Target, an HTH arsR-type domain-containing protein from Rhodospirillales: MLETFEIVARAVADPTRVRLLKLLERGELCVCQITTVLDLAPATVSKHLGTLKGAGLVQQRRDGKWVYYRLAERAFNPYARAFLDLVAGALDDDPTLRDDARVLAEVTATPLAEVCARGRAALNREACVPLACSRTGLHSSTEGERP

Starting antibody Fv, numbered sequentially along each chain (H: heavy, L: light; target residues take no prefix): VH: QVQLQQSGAELVKPGASVKLSCKASGYTSRSRYFYWVKQRPGQGLEWIGEININNDNTNFNEKFKSKATLTVDKSSSTAYMQLSSLTSEDSAVYYCTRVDEYMYWGQGTLVTVSA VL: DIQMTQSPASLSVSVGETVTITCRASENIGFLLAWYQQKQGKSPQLLVYAASNLADGVPSRFSGSGSGTQYSLKINSLQSEDFGSYYCQHDPDIDMTFGGGTKLEIK

Backbone model:
């Protein structure tokens, strides 16, 4: 199946699309979350996701106005499965993908509506506002707590 | 090889509930979901929904959101579907499926709803 | 949501005939379409994936074709074991979107 091989190969031959596949390894993500991690224009991210979907590498789900993506499970094309397996076992030491994983952890710890409304601004890495914020170190008995 | 063993046929009264089971074996870590499909006699296949075996997240066909409840017991690799408030329209064969290198289907469970 | 329109709904044919079943998608789905065969009292079995690729063990008298929104399953020289129902399915959406089915009966 030369044409089905080609479409998969073309879809993975892009650094941004490889980053997308690595982001989705942990489960499905909303497009807002993906856009926030990659820090790219929404239209650019949507094009990349469309290319991956058309190659059978990701699956889309709509839930009202929210659009979610996950790695394809029903990719019966053996080339798509082989490429997903290759990407999963690759690039563990890559600095860009490590940074993506770190930012993704912050994104998934943030309420979805905040991420979708504010993007990167929803991530509070420097300071905790004195509302119900609790970091383990800040909640220990000596830091930031006052009776 | 993926194998799916479903629970036996059910004869139930309108308004009751029924819980169907599907035990899986032989799948790899690539296979992350149980899917459920309805087929009424002489009719086509209708996707009901799915459950992720790793995090218990569910997605449903809107038609079935208030009808079906999906759960999974990870220790026994068994998925369950509870159908509630049964009517004659719920009389069907219900399949569970899993996907690995292929789509694998259970043998189906016949549910008959009659007064 | 994508809808799959399958035709004909039923077809009465003789052994040895050539049949074509069609499936139309409400939007472009590329080559991401599967065909299933369901014999009476059995679960569906995969015939074709990625629009045109035969699953393992499927006889060469079956062939799939199409792209975009229009797809076909062709059965050359129909055999007695080929009677049953046939369904198309759009692969890449989380919702399993099946066509309405085609029942293939002995004339």
């Amino acid at each position: 199946m030369l044409e089905t091989f080609e479409i998969v190969a073309r879809a993975v031959a892009d650094p941004t699309r490889v980053r997308l596949l690595k982001l989705l390894e942990r489960g499905e993500l909303c497009v807002c979350q993906i856009t926030t991690v990659l820090d790219l224009a929404p239209a650019t991210v949507s094009k990349h996701l469309g290319t991956l979907k058309g190659a059978g590498l990701v699956q889309q789900r709509r839930d009202g106005k929210w659009v979610y993506y996950r790695l394809a499970e029903r990719a019966f094309n053996p080339y798509a499965r082989a490429f997903l397996d290759l990407v999963a076992g690759a690039l563990d030491d890559d600095p860009t993908l490590r940074d993506d994983a770190r930012v993704l952890a912050e994104v998934t710890a943030t309420p979805l509506a905040e991420v979708c409304a504010r993007g990167r601004a929803a991530l509070n890495r420097e300071a905790c506002v004195p509302l119900a914020c609790s970091r383990t170190g800040l909640h220990s008995s000596t830091e930031g707590e006052r009776p | 090889q993926v194998q799916l063993q479903q629970s036996g046929a059910e004869l139930v009264k309108p308004g009751a509930s029924v819980k169907l089971s599907c035990k899986a074996s032989g799948y790899t870590s690539r296979s992350r979901y149980f899917y459920w499909v309805k087929q009424r006699p002489g009719q086509g296949l209708e996707w009901i929904g799915e459950i992720n075996i790793n995090n218990d997240n569910t997605n449903f066909n809107e038609k079935f959101k208030s009808k079906a409840t999906l759960t999974v017991d990870k220790s026994s690799s068994t998925a369950y579907m509870q159908l509630s408030s049964l009517t004659s329209e719920d009389s069907a064969v219900y399949y569970c499926t899993r996907v690995d290198e292929y789509m694998y289907w259970g043998q189906g469970t016949l549910v008959t709803v009659s007064a | 949501d994508i809808q799959m329109t399958q035709s004909p709904a039923s077809l009465s044919v003789s052994v040895g005939e050539t049949v074509t079943i069609t499936c139309r998608a409400s939007e472009n789905i590329g080559f991401l379409l599967a065909w299933y065969q369901q014999k009476q009292g059995k679960s569906p079995q995969l015939l074709v994936y990625a629009a045109s690729n035969l699953a393992d063990g499927v006889p060469s008298r079956f062939s799939g074709s199409g792209s975009g929104t229009q797809y076909s399953l062709k059965i050359n020289s129909l055999q007695s074991e080929d009677f049953g129902s046939y369904y198309c399915q759009h692969d890449p959406d989380i919702d399993m979107t099946f066509g309405g089915g085609t029942k293939l009966e002995i004339k």

All structures and binding effects described here are computed, not measured.

## Design 1

L:D91, in CDR-L3, rests against the target's F76. Would the L:D91->E variant be preferred over the starting parent for engaging the target?

Prediction: No; neither is expected to bind better, so the parent stays. The glutamate still meets F76 and adds a backbone hydrogen bond to R74. Keeping the charge probably makes the extra length tolerable.

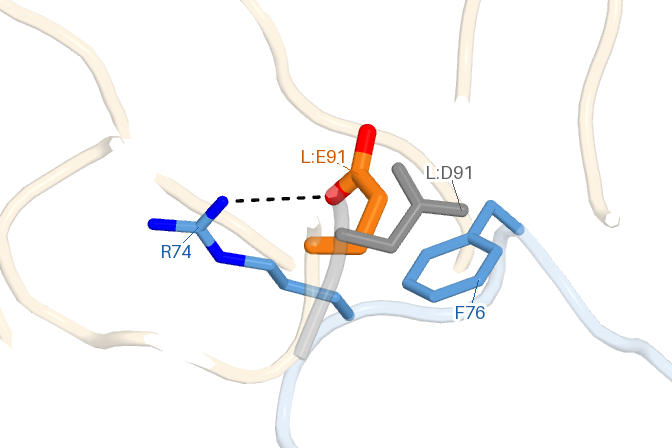
L:D91->E beside R74 and F76, with the old side chain gray, the new one orange and target residues blue. Only one of the repeated predictions is pictured each time, with dashes for its possible hydrogen bonds; only those that persist from model to model count as bonds in the text.

## Design 2

L:L32 in CDR-L1 lies against G54, while L:D93 in CDR-L3 makes a salt bridge with K53 and a backbone hydrogen bond to R74. How does a variant with L:L32->F and L:D93->G fare against the parent?

Prediction: It fares worse. The phenylalanine reaches G56 and F76, but the glycine keeps neither of the aspartate's bonds. The lost charge pair is a plausible cause, though the two mutations cannot be judged separately.

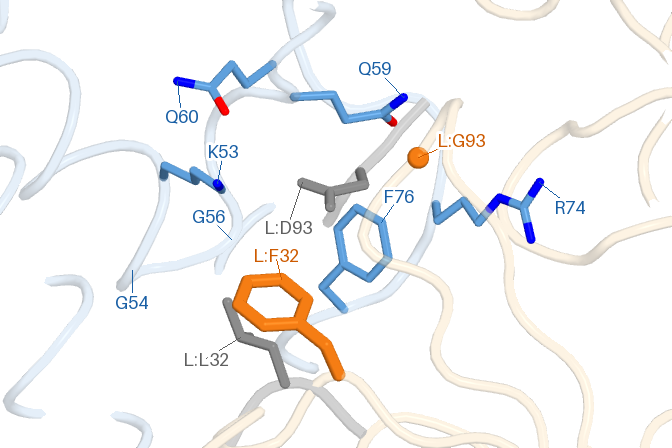
L:L32->F and L:D93->G among target residues including K53, G54, G56 and F76.

## Design 3

L:M96, in CDR-L3, presses against R74. What is the likely effect of L:M96->A?

Prediction: Likely a gain in binding, and this design becomes the parent. The alanine makes no lasting target contact, and L:Y49 loses its packing against F76 and P78. However, H:K65 gains a salt bridge with D63, and L:D95 a hydrogen bond to the R62 backbone. Removing bulk may let R74 and the surrounding loop settle together more comfortably.

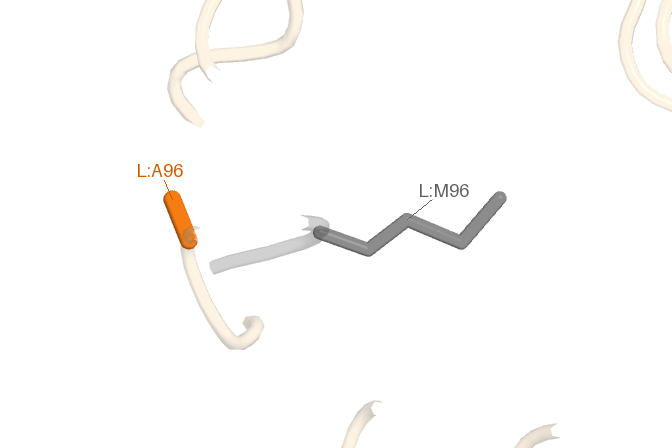
L:M96->A, with the old binder laid onto the new pose and no target residue near enough to draw.

## Design 4

The ring of H:Y33, in CDR-H1, leans on R70. Is H:Y33->Q expected to make this a weaker binder?

Prediction: Yes, weaker. Glutamine only grazes R70 and E73, and nearby H:R32 and H:Y35 lose hydrogen bonds to the target. A flexible amide probably cannot replace the flat surface that tyrosine offers an arginine.

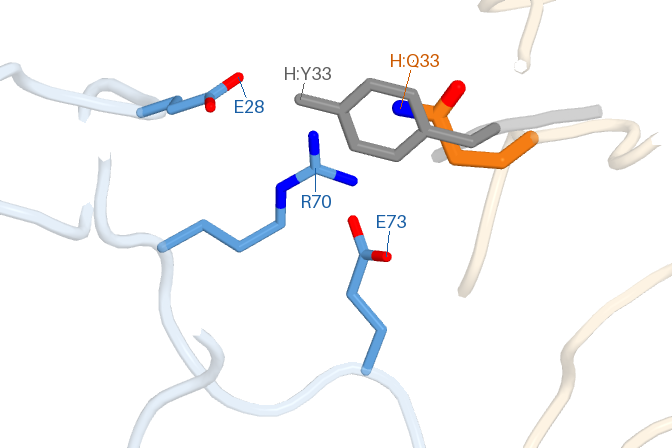
H:Y33->Q with E28, R70 and E73.

## Design 5

L:P92, in CDR-L3, contacts K53 and F76, and its backbone hydrogen-bonds to that of Q60. Can L:P92->H be regarded as beneficial?

Prediction: No, it is highly detrimental. Histidine keeps the K53 contact but loses both F76 and the Q60 bond. Proline's restricted backbone likely holds the loop in shape for pairing with this target strand.

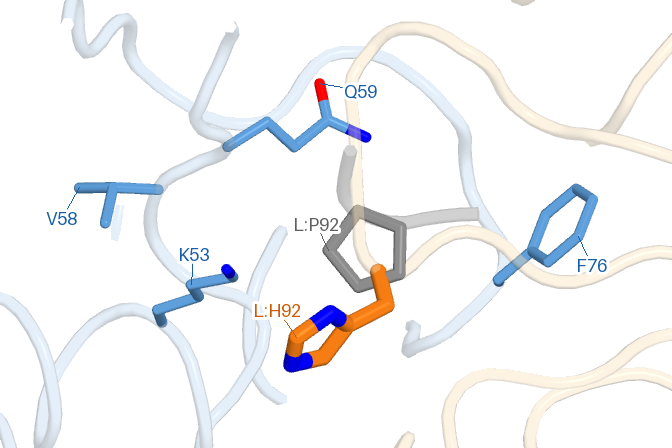
L:P92->H with K53, V58, Q59 and F76.

## Design 6

In the parent, the framework residue L:Y49 only brushes A75 and F76. Is the binder improved by L:Y49->L?

Prediction: It appears not; modelled binding worsens. Leucine does settle against F76, but the heavy chain loses polar bonds to E25, R61 and R70. The local contacts do not explain the loss, which may arise from these more distant changes.

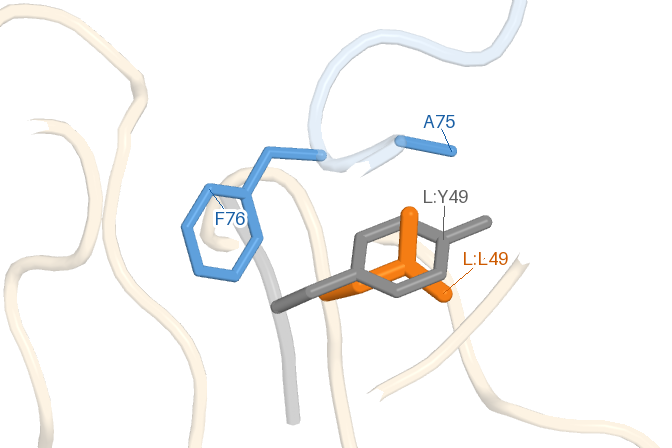
L:Y49->L beside A75 and F76.

## Design 7

H:N59, in CDR-H2, lies against R61 and hydrogen-bonds to it. Would the H:N59->E variant be preferred over the parent?

Prediction: No, the parent is expected to bind far better. The glutamate forms a salt bridge with R61, but it also sits near the negative D63, and H:E50 loses its own bridge to R61. The mutation seems to trade one charge pair for another while adding repulsion.

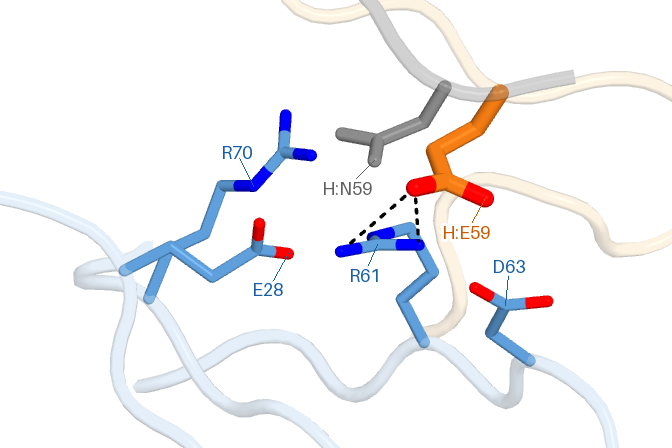
H:N59->E with E28, R61, D63 and R70.

## Design 8

H:Y33->F removes the hydroxyl from the ring that rests on R70. How does this variant compare with the parent?

Prediction: It fares worse. The ring still meets R70 and also touches E73, yet bonds elsewhere to E25, R61 and R74 disappear. An aromatic ring alone seems insufficient. The hydroxyl may suit these charged surroundings, although it makes no steady hydrogen bond to the target in the parent.

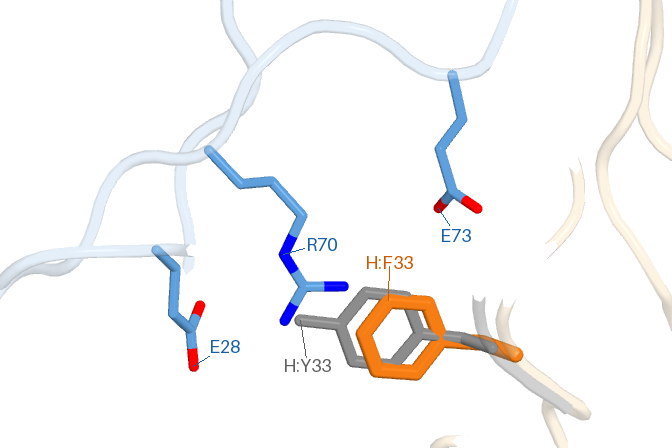
H:Y33->F with E28, R70 and E73.

## Design 9

L:P92 touches K53 and F76 and pairs with the Q60 backbone. What is the likely effect of L:P92->Y?

Prediction: Likely a loss in binding. The binder shifts on the target, and tyrosine retains only the K53 contact. Two different aromatic residues now lose the same backbone bond, which suggests that proline's compact, rigid shape matters.

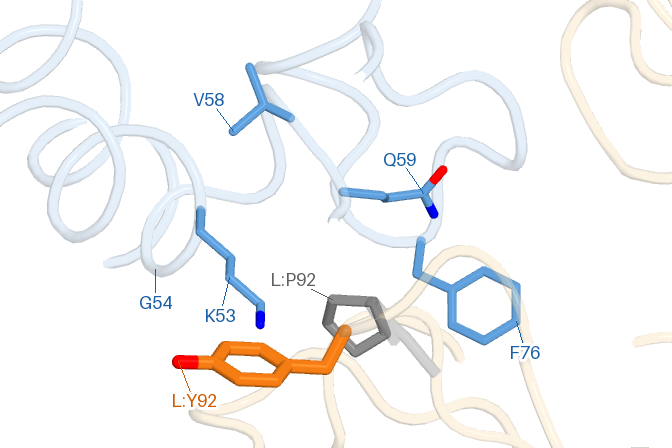
L:P92->Y with K53, G54, V58, Q59 and F76.

## Design 10

L:D93 forms a salt bridge with K53. Does L:D93->Y weaken predicted binding?

Prediction: Yes, greatly. Tyrosine hydrogen-bonds to K53 and Q60, lies against Q60 and makes a backbone bond to R74. Meanwhile, H:E101 loses its backbone bonds with E73 and A75. The new neutral contacts apparently cannot replace a negative charge facing this basic surface.

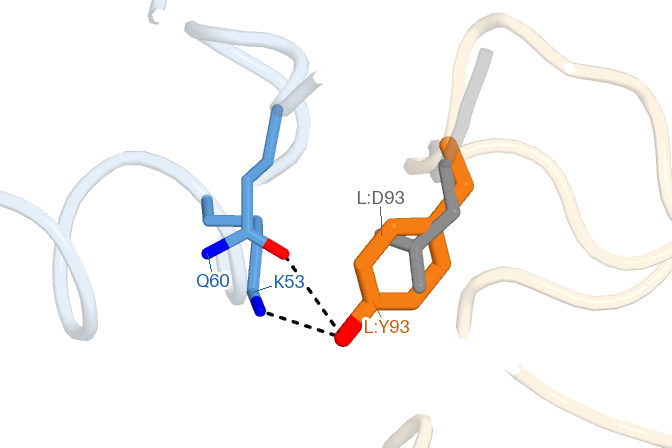
L:D93->Y beside K53 and Q60.

## Design 11

L:I94, in CDR-L3, nestles among Q59, R61 and R70 and pairs with the Q60 backbone. Can L:I94->L be regarded as beneficial?

Prediction: No, it is detrimental. Leucine keeps the backbone bond and both arginine contacts but loses Q59, and the adjacent L:D95 loses its bond to R62. Since the side chains are isomers, the difference probably lies in shape, with isoleucine branching closer to the backbone.

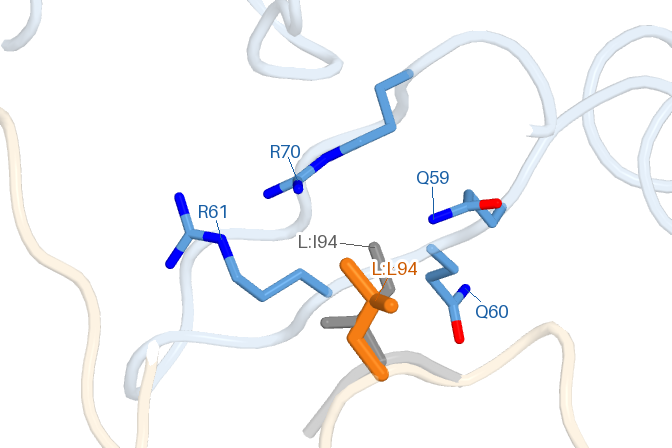
L:I94->L with Q59, Q60, R61 and R70.

## Design 12

In this parent, L:L32 contacts G54 and F76. Is the binder improved by L:L32->Q?

Prediction: It appears not; computed binding worsens. Glutamine keeps F76 and hydrogen-bonds to the K53 backbone, but it gives up G54, and L:F31 comes away from I7. The site seems to prefer leucine's nonpolar fit, and one hydrogen bond may not repay stripping water from an amide.

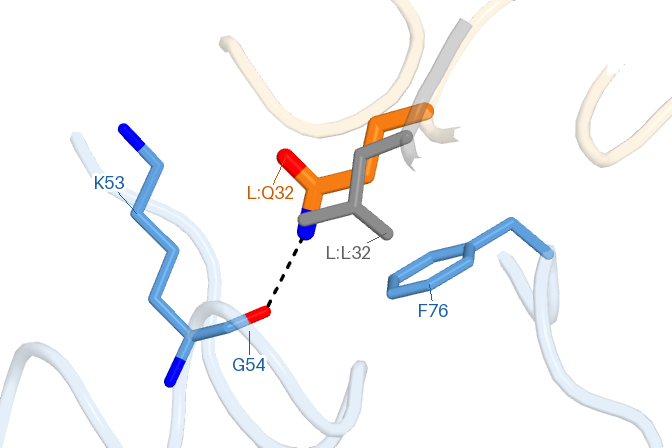
L:L32->Q with K53, G54 and F76.

## Design 13

Neither H:Y102 in CDR-H3 nor L:A34 in CDR-L1 consistently touches the target. Would a variant with H:Y102->K and L:A34->T be preferred over the parent?

Prediction: No, the parent is expected to bind better. Both new side chains merely skim F76. L:L46 and L:Y49 close onto that ring, but the heavy chain loses bonds to R61, R70 and E73. That trade may be unfavorable, though neither mutation can be blamed alone.

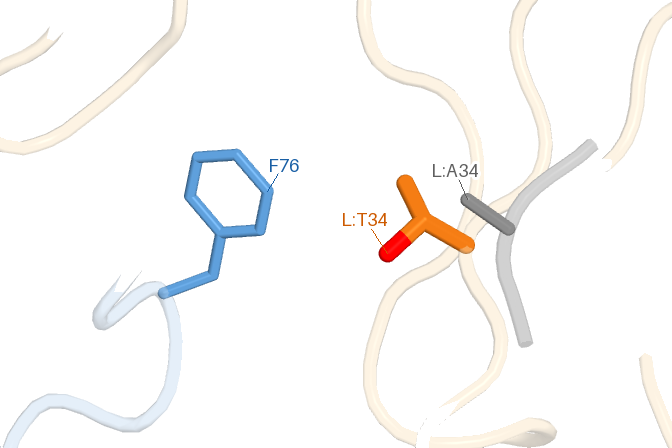
L:A34->T beside F76.

## Design 14

L:D93->A removes the carboxylate that pairs with K53. How does this variant fare against the parent?

Prediction: It fares far worse. Alanine has only glancing contact with Q59 and R74. Designs with glycine, tyrosine or alanine here all lose the salt bridge and all do worse, pointing to charge more than size.

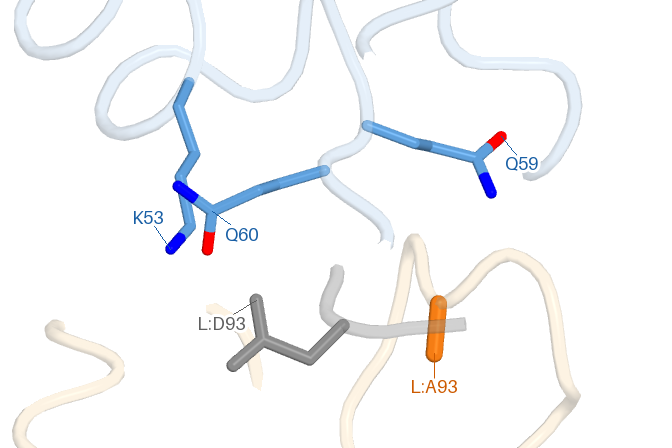
L:D93->A with K53, Q59 and Q60.

## Design 15

In this parent, L:D91 lies against R74 and F76, with a salt bridge to R74 and a backbone hydrogen bond to Q59. What is the likely effect of L:D91->N?

Prediction: Likely a loss in binding. Asparagine preserves the packing and bonds to the R74 backbone, but the salt bridge and Q59 bond vanish. Given that glutamate is tolerated in the starting design, negative charge appears to be the useful feature.

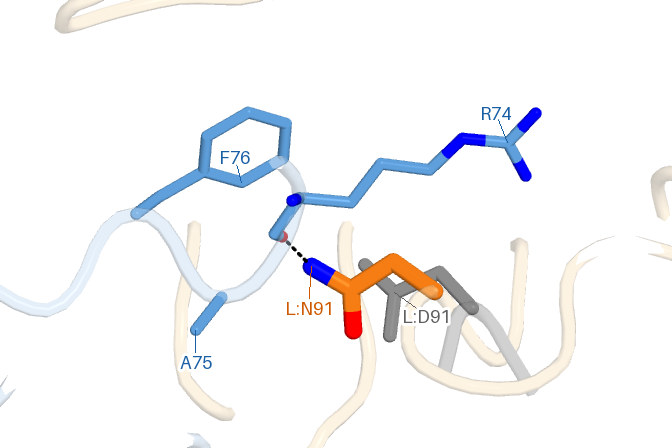
L:D91->N with R74, A75 and F76.

## Design 16

L:D95, in CDR-L3, contacts R61 and R62 and hydrogen-bonds to the R62 backbone, whereas H:Y102 has no regular target partner. Do H:Y102->K and L:D95->P together weaken predicted binding?

Prediction: No, they strengthen it, and both join L:M96->A in the new parent. The proline has no persistent target contact and the lysine hardly reaches F76, so direct contacts do not explain the gain. The binder shifts, with H:Y33 gaining a hydrogen bond to R70 and contact with E73, while the salt bridges from H:E50 to R61 and H:K65 to D63 are lost. Proline may stiffen CDR-L3 in a useful shape, but this comparison does not separate the mutations.

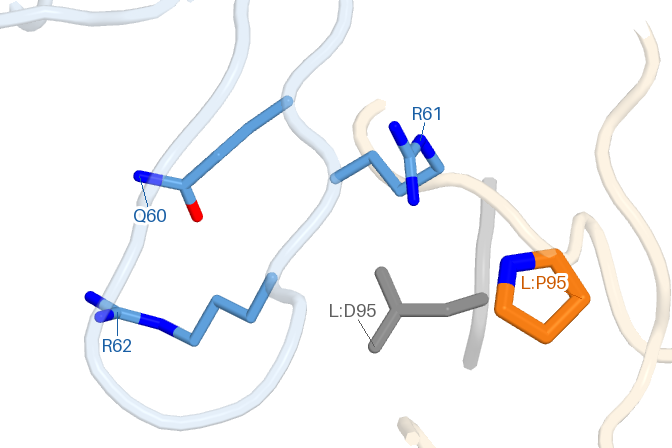
L:D95->P with Q60, R61 and R62.

## Design 17

L:A34 now sits just within reach of R74. Can L:A34->T be regarded as beneficial in this parent?

Prediction: Yes, it is beneficial, and it is kept. Threonine hydrogen-bonds to R74 and rests against F76, a pairing that suits a side chain with both a hydroxyl and a methyl group. H:S29 also gains a hydrogen bond to R81. This sequence differs from design 13 only by L:D95->P, so the proline probably sets up a pose in which threonine can reach both partners.

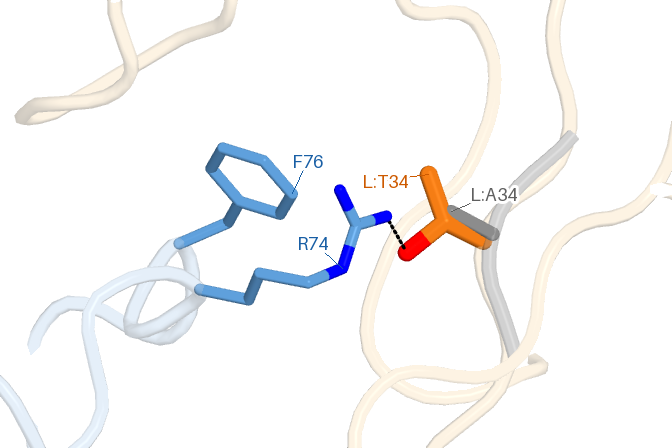
L:A34->T beside R74 and F76.

## What the target wants

The best design overall is design 17, which carries H:Y102->K, L:A34->T, L:D95->P and L:M96->A and is predicted to bind far better than the start.

Its sequence: VH: QVQLQQSGAELVKPGASVKLSCKASGYTSRSRYFYWVKQRPGQGLEWIGEININNDNTNFNEKFKSKATLTVDKSSSTAYMQLSSLTSEDSAVYYCTRVDEKMYWGQGTLVTVSA VL: DIQMTQSPASLSVSVGETVTITCRASENIGFLLTWYQQKQGKSPQLLVYAASNLADGVPSRFSGSGSGTQYSLKINSLQSEDFGSYYCQHDPDIPATFGGGTKLEIK

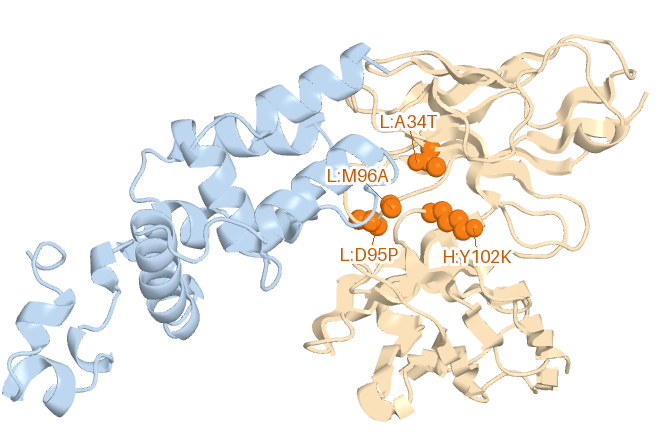
The final complex, with the target pale blue, the binder pale orange and the side chains that differ from the start as orange spheres.

The predictions favor a CDR-L3 that pairs with the Q60 backbone and presents acids to the basic residues nearby. That means proline at L:92, isoleucine at L:94, an acid at L:91 for R74, and aspartate at L:93 for K53 and, in the final pose, R62. A small residue at L:96 and proline at L:95 seem to help indirectly. Threonine at L:34 engages R74 and F76 once that proline is present, while the contribution of H:K102 is never isolated.

Around this core, the predictions favor tyrosine at H:33 against R70 and E73, neutral asparagine at H:59 against R61, leucine at L:32 against G54, and tyrosine at L:49 beside F76. They disfavor neutralizing L:D91 or L:D93, putting an aromatic residue at L:92, and placing an acid at H:59 near D63. A new local contact often accompanies weaker predicted binding, so each mutation is best judged across the whole interface of the parent that will carry it.